# Mutating a helical minibinder against a phage tail assembly chaperone-like protein

The starting design was an 85-residue helical minibinder set against a phage tail assembly chaperone-like domain-containing protein from Microvirgula aerodenitrificans.

Starting design: MTLREIREEFLEELRRELPPHHRPHAEALFRVFYEQMAEASRDGIVTPELVERVFRETYPVMSPQQRRFYRLIYRILIRRARRHS

Target: MFYGTCDDDADTDIPGVLGVLTAEEHASAEVAEMEARDAAAARVVRMQRDALIAATDYLLMPDYPIGAEGLAAVRAYRQALRDVPLQAGFPQAIDWPMSPIITE

The predicted pose of the binder on its target:
Amino acid sequence: MFYGTCDDDADTDIPGVLGVLTAEEHASAEVAEMEARDAAAARVVRMQRDALIAATDYLLMPDYPIGAEGLAAVRAYRQALRDVPLQAGFPQAIDWPMSPIITE
Amino acid sequence: MTLREIREEFLEELRRELPPHHRPHAEALFRVFYEQMAEASRDGIVTPELVERVFRETYPVMSPQQRRFYRLIYRILIRRARRHS
């Protein structure tokens, strides 16, 4: 005679196994969504960084009259931009360096 | 209105709003907006809905200083898109 719980030995565990698989499937979908959002944000931040760097290229032309202190400020700004992906908050919370050219 | 038409017409209107030394910075932020519209557009057509969506998706990563320029860019783009809708 089978145990009074013969069906629940394998079949009863199936509900628990299905619940575990369902939870694992939901967790995998949530991780994939987070990674997609992070990847999309990273692409925007890198594009923005590159565009901001390029916007300063004219200041580095040999005959542009920016002066030694202005040139140093622009180079520091460009380096801070290049380092944006190294920030702890990247890509969701960025501390963008202040542009030395945009003074109010 | 098409992406090409927006790119060609944008700079004149933006220049009226900005001193010359701000223009390269604002143009960099416009490039971000433009490229995201180009990525999201299926046919190069810019609708008010596309402009609004791209703005909502890109605005959160901006600093407060950058957001001032980004809002100006949005105002120009949304007005032009609505004129053609």
């Amino acid at each position: 005679m089978f145990y009074g719980t013969c069906d629940d030995d394998a079949d009863t565990d199936i509900p628990g196994v299905l619940g575990v698989l369902t939870a694992e499937e939901h967790a995998s979908a949530e991780v994939a969504e987070m990674e997609a959002r992070d990847a999309a944000a990273a692409r925007v931040v890198r594009m923005q960084r590159d565009a901001l760097i390029a916007a300063t290229d004219y200041l580095l032309m040999p005959d542009y009259p920016i002066g030694a202190e202005g040139l140093a400020a622009v180079r520091a700004y460009r380096q801070a931009l290049r380092d944006v992906p190294l920030q702890a908050g990247f890509p969701q919370a960025i501390d963008w360096p202040m542009s030395p050219i945009i003074t109010e | 209105m098409t992406l090409r038409e927006i790119r060609e017409e944008f700079l004149e209107e933006l220049r009226r709003e900005l001193p010359p030394h701000h223009r390269p910075h604002a143009e960099a932020l416009f490039r971000v907006f433009y490229e995201q519209m180009a990525e999201a557009s299926r046919d190069g057509i810019v609708t008010p809905e596309l402009v609004e969506r791209v703005f909502r998706e890109t605005y959160p990563v901006m600093s407060p200083q950058q957001r001032r320029f980004y809002r100006l860019i949005y105002r120009i783009l949304i007005r032009r898109a609505r004129r053609h809708s």

Binder helix 2 lay along the target's helical surface from R43 to Y58, and its first turns also reached target I102. The end of helix 3, the following loop and the start of helix 4 met target Q48 and the C-terminal loop from W96 to E104. All structures and binding outcomes here were computed, not measured. Each variant was compared with its parent, the best design at that point.

## Q66→E

With Q66→E, the predicted hold on the target loosened sharply. Q66, in binder helix 4, had hydrogen-bonded to target Q48 and rested against target W96; the variant could not be placed reliably. Glutamate keeps the shape but trades a hydrogen-bond donor for a charge, which was probably costly to bury.

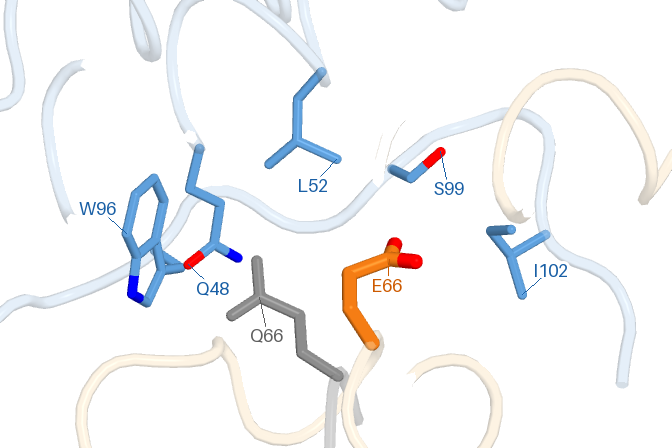
Q66→E, with the old side chain gray, the new one orange, and target residues including Q48 and W96 blue. Only one of the repeated predictions is pictured each time, with dashes for its possible hydrogen bonds; the description keeps to bonds found in a majority of the models.

## S63→L

The computation for S63→L gave much weaker binding. The serine, in the binder loop before helix 4, had only grazed target W96, yet leucine left no convincing binding mode. A larger side chain may have crowded this turn.

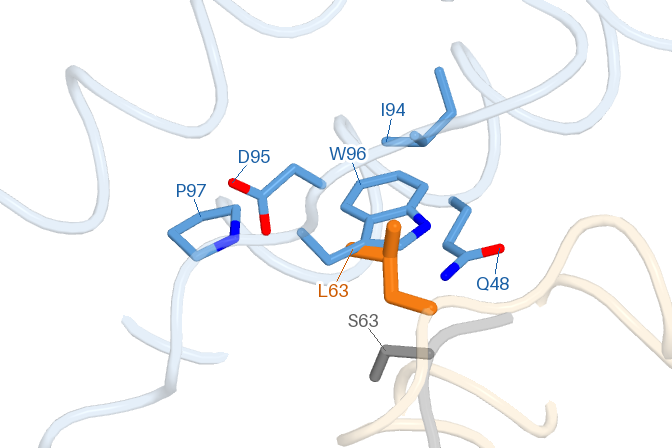
S63→L with target Q48, W96 and P97.

## H21→R

Next came H21→R, which left predicted binding about the same. The histidine in binder helix 2 had brushed target I101. Arginine hydrogen-bonded to that residue's backbone and lay against target I101 and E104, but binder E39 lost its salt bridge to target R43. The mutation was not kept.

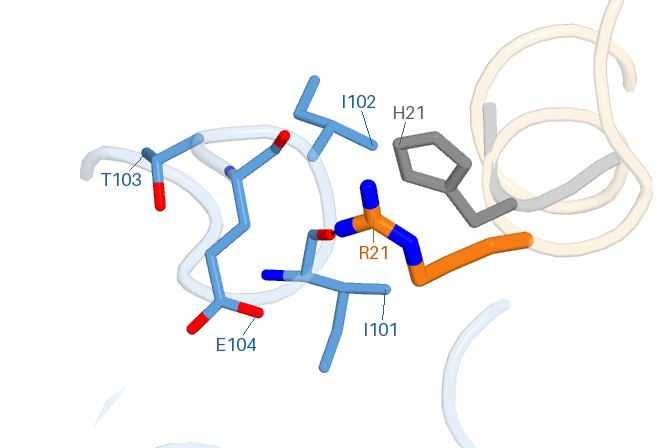
H21→R with target I101 through E104.

## P24→E

Compared with the parent, P24→E lost predicted affinity. The proline, early in binder helix 2, had touched target A55 and Y58, while glutamate kept only Y58. The compact, nonpolar ring presumably suited this patch better.

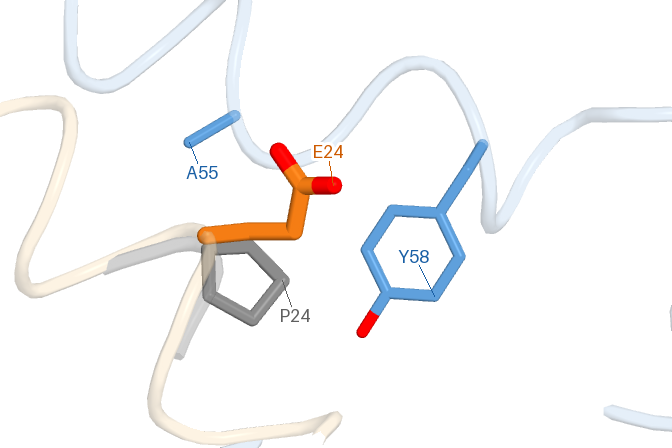
P24→E beside target A55 and Y58.

## S63→Q

With S63→Q in place, the modelled grip weakened greatly. Where serine had skimmed target W96, glutamine met target L52 and W96 and formed hydrogen bonds with target Q48, Y77 and P97. Elsewhere, binder H25, T58 and V61 gained packing, while H22, A28 and Q66 lost some. Like leucine, glutamine may have been too large to leave the surrounding fit intact.

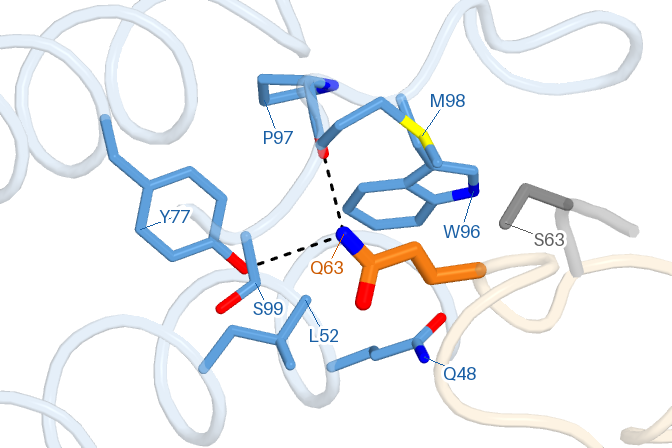
S63→Q among target Q48, L52, Y77, W96 and P97.

## H25→N

Far weaker binding was computed for H25→N. The histidine in binder helix 2 had leaned on target I102, and with asparagine no dependable complex emerged. A small amide probably could not cover that hydrophobic side chain as the ring had.

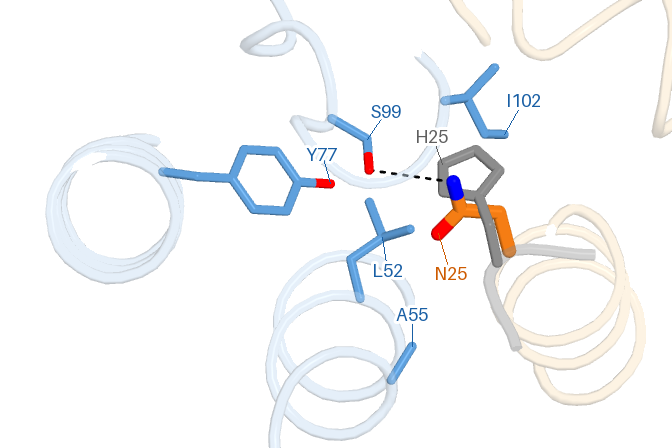
H25→N with target L52, S99 and I102.

## Q65→P

Q65→P hurt predicted binding badly. The glutamine, near the start of binder helix 4, had made only glancing contact with target M98, S99 and I102, but the proline variant's placement was uncertain. Such light contacts hardly explain the loss; proline may have distorted the local backbone.

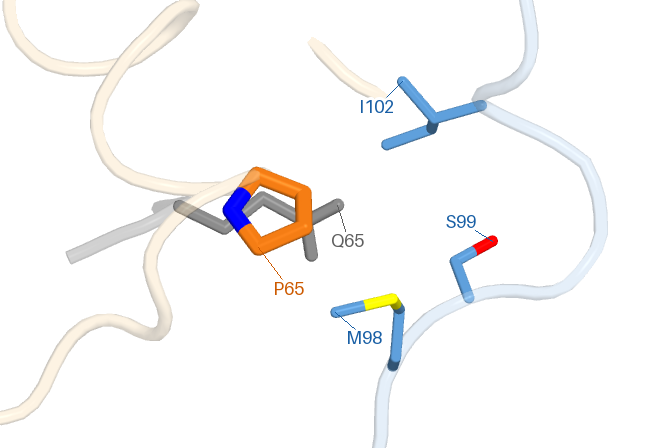
Q65→P near target M98, S99 and I102.

## E39→M

Relative to the parent, E39→M showed little change in predicted affinity and was not retained. The glutamate in binder helix 2 had paired with target R43, whereas methionine found no lasting partner. That salt bridge apparently contributed little, as is common for ion pairs open to water.

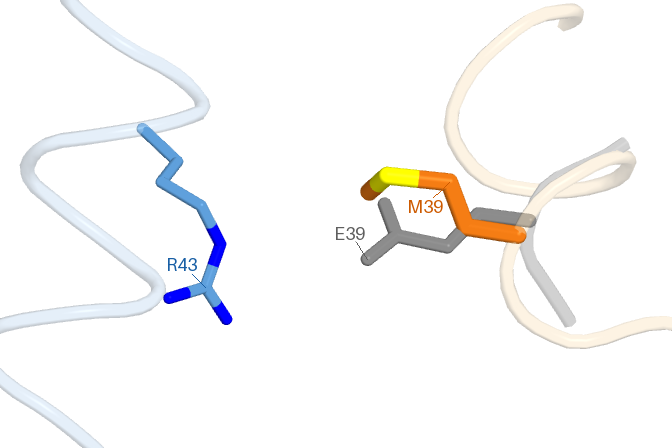
E39→M with target R43.

## H25→D

Once H25→D was introduced, the predicted hold slackened severely. Aspartate replaced the ring that had met target I102 and, like asparagine, gave no trustworthy complex. Since the neutral replacement had also fared poorly, loss of the ring seemed a better explanation than charge alone.

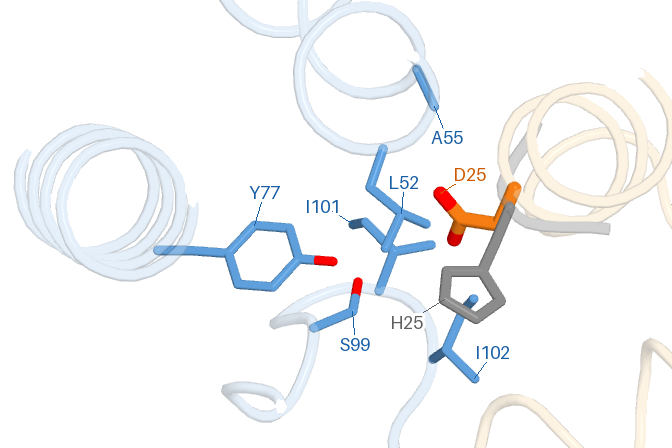
H25→D with target L52, S99 and I102.

## A28→M

For A28→M, computed binding was much weaker. The alanine in binder helix 2 had sat against target A51 and L52, and the methionine variant had no well-defined placement. The helices probably approached too closely here for a long side chain, even a hydrophobic one.

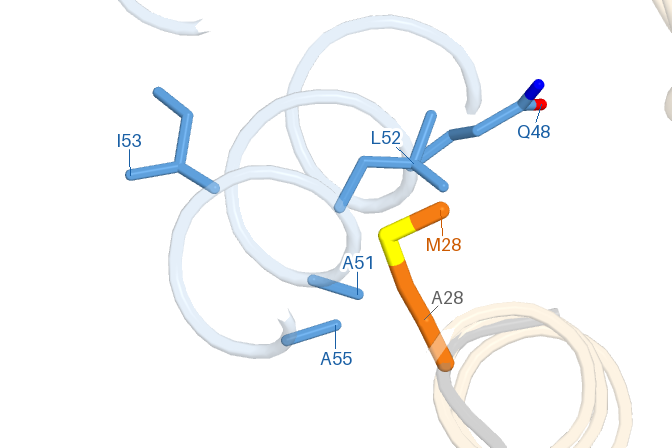
A28→M with target Q48, A51 and L52.

## F69→I

F69→I reduced predicted binding. The phenylalanine in binder helix 4 had reached target I102, while isoleucine made no persistent contact. The shorter, branched side chain seemingly could not span the gap.

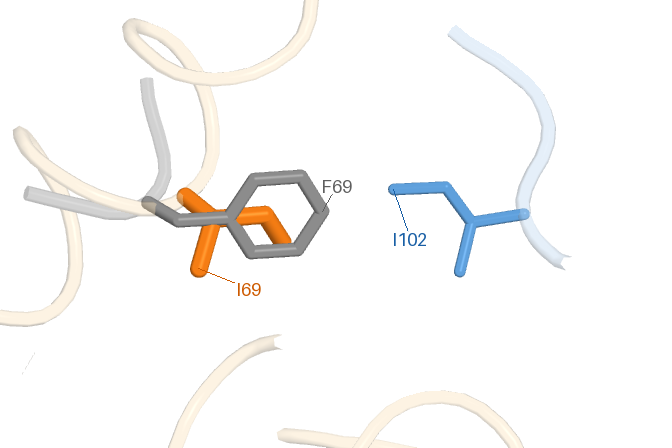
F69→I with target I102.

## Q66→Y

Against the parent, Q66→Y showed lower predicted affinity. Tyrosine gave up glutamine's contacts with target Q48 and W96 and lay against target L52, S99 and I102. Binder T58 and V61 gained contacts while H22 and A28 lost theirs, suggesting that the ring shifted the interface without making up for the amide.

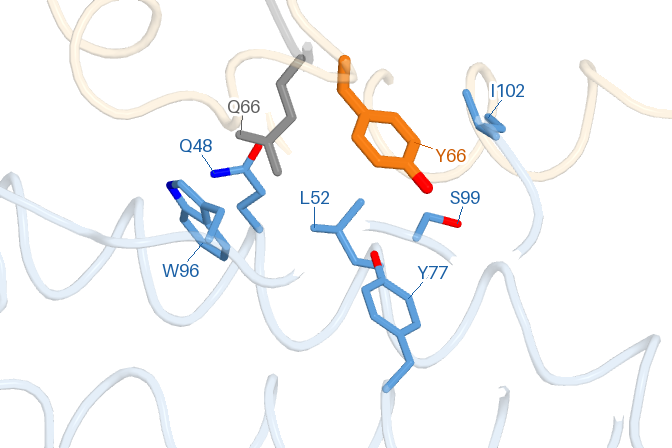
Q66→Y among target Q48, L52, W96, S99 and I102.

## Q65→N

With Q65→N, the predicted hold tightened, and this variant became the parent. Glutamine's faint contacts with target M98, S99 and I102 gave way to definite packing against M98. The shorter amide may have fitted the target loop more neatly, without proline's backbone constraint.

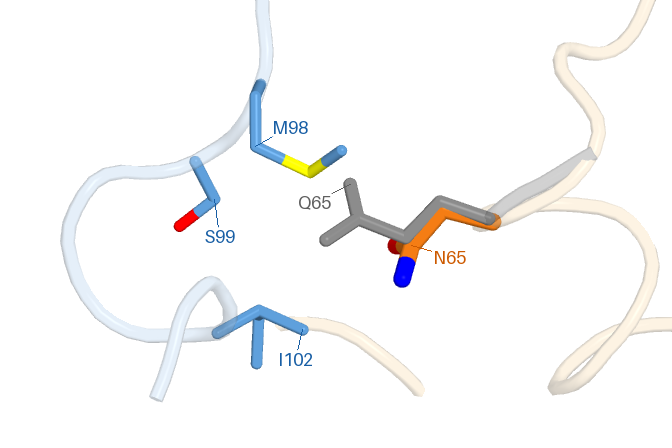
Q65→N near target M98, S99 and I102.

## Q66→M on the N65 parent

The computation gave weaker binding for Q66→M. Methionine touched target L52 and I102 in place of Q48 and W96. Binder H25 and V32 gained contacts, while H21 and A28 lost some. As with tyrosine, new hydrophobic packing apparently did not repay the lost hydrogen bond.

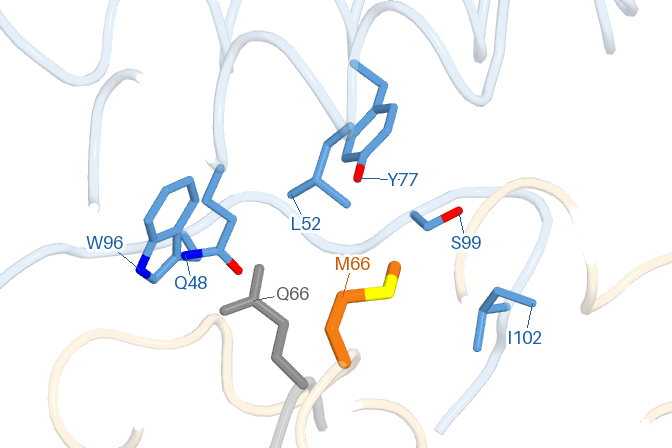
Q66→M with target Q48, L52, W96 and I102.

## Q66→K

Then came Q66→K, which greatly harmed predicted binding. Glutamine had engaged target Q48 and W96, but lysine yielded no credible arrangement. Together with glutamate, this suggested a site that tolerated neither charge.

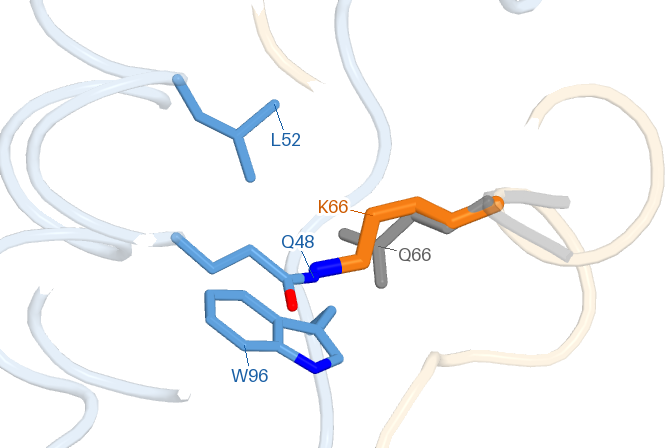
Q66→K with target Q48, L52 and W96.

## E35→Y

The binder carrying E35→Y had less predicted affinity than its parent. At this helix 2 position, both side chains rested on target M47, so the contacts did not explain the loss.

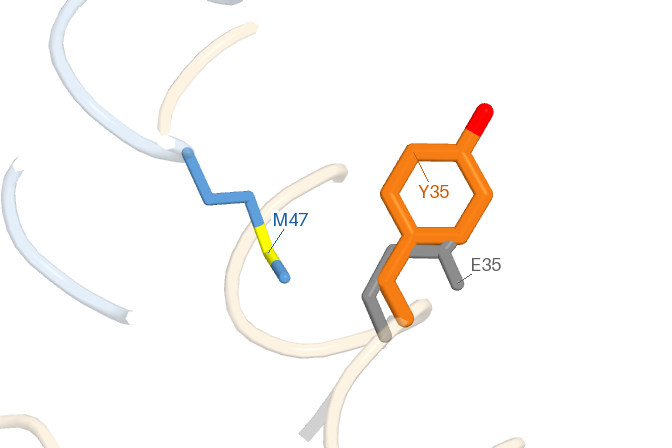
E35→Y beside target M47.

## V61→I

With V61→I, the modelled grip strengthened, and the mutation joined N65 in the parent. This residue in binder helix 3 kept its backbone hydrogen bond to target W96, while its packing moved from target V45 to V44. The extra carbon may have improved the hydrophobic fit. Binder R68 also gained a salt bridge to target E104, as binder E39 lost its own to target R43.

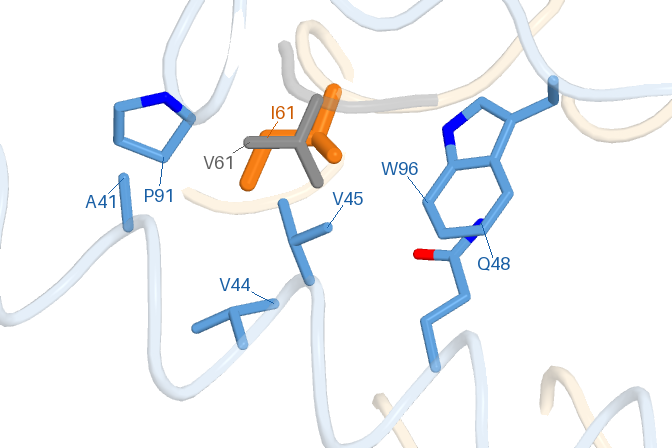
V61→I with target V44, V45 and W96.

## Q66→M on the N65/I61 parent

Much weaker binding was computed for Q66→M in this background. Methionine again exchanged target Q48 and W96 for L52 and I102. Binder H25, E39 and S63 picked up contacts, while H21, A28 and Q36 shed some. Both methionine variants separated binder A28 from target L52, as Q66→Y and S63→Q had, hinting at a shared disturbance.

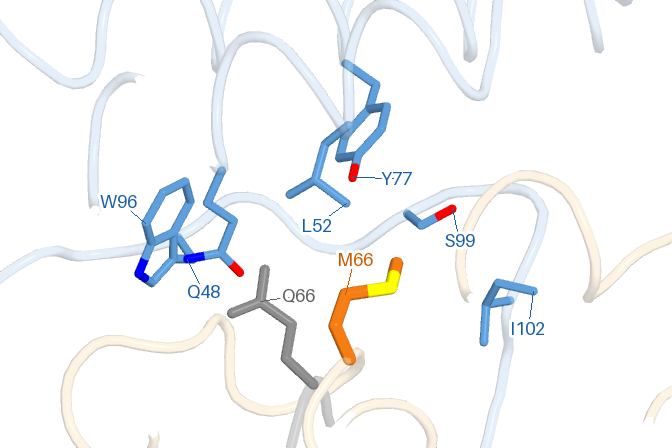
Q66→M among target Q48, L52, W96 and I102.

## R31→K

R31→K made little difference to predicted binding, and the parent stayed. Arginine in binder helix 2 had just reached target A51, and lysine lightly brushed target M47 and A51, consistent with a peripheral position. The salt bridge from binder R68 to target E104 disappeared at no evident cost.

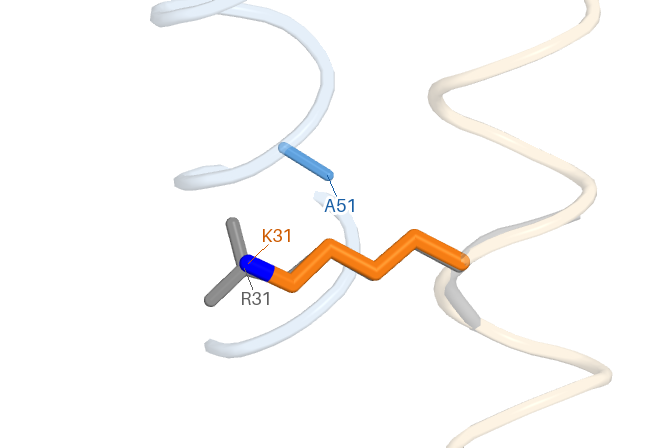
R31→K near target A51.

## The final design and what the target favors

The best design carried Q65→N and V61→I. Its complex was confidently modelled, and its predicted binding was far better than the starting design's.

Final design: MTLREIREEFLEELRRELPPHHRPHAEALFRVFYEQMAEASRDGIVTPELVERVFRETYPIMSPNQRRFYRLIYRILIRRARRHS

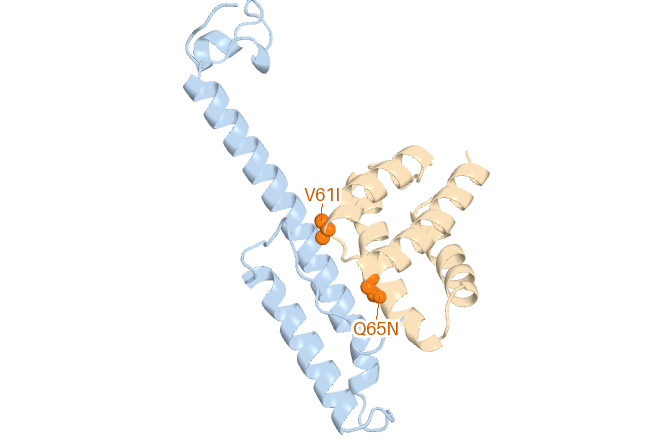
The final complex, with the target pale blue, the binder pale orange, and the V61→I and Q65→N side chains as orange spheres.

The predictions favored a binder that gripped both the target's helical face and its C-terminal loop. On the helical face, that meant compact, nonpolar binder residues: P24 against target A55 and Y58, a small A28 against target A51 and L52, and I61 against target V44. Binder V32, E35, Q36 and M62 completed this surface; of these, only E35 was varied, and glutamate was preferred to tyrosine.

Along the target loop, the predictions favored rings at binder H25 and F69 to cover target I102, a small serine at binder 63 beside target W96, and asparagine at binder 65 against target M98. Binder Q66 tied the two regions together through target Q48 and W96, and its neutral amide outperformed every replacement tried.

In the binder, the predictions argued against bulk at 28 or 63, short polar residues at 25, glutamate at 24, proline at 65, and charged or large hydrophobic residues at 66. Positions 21, 31 and 39 each tolerated the one substitution tried. Preserving the close fit generally counted for more than adding contacts or keeping peripheral salt bridges.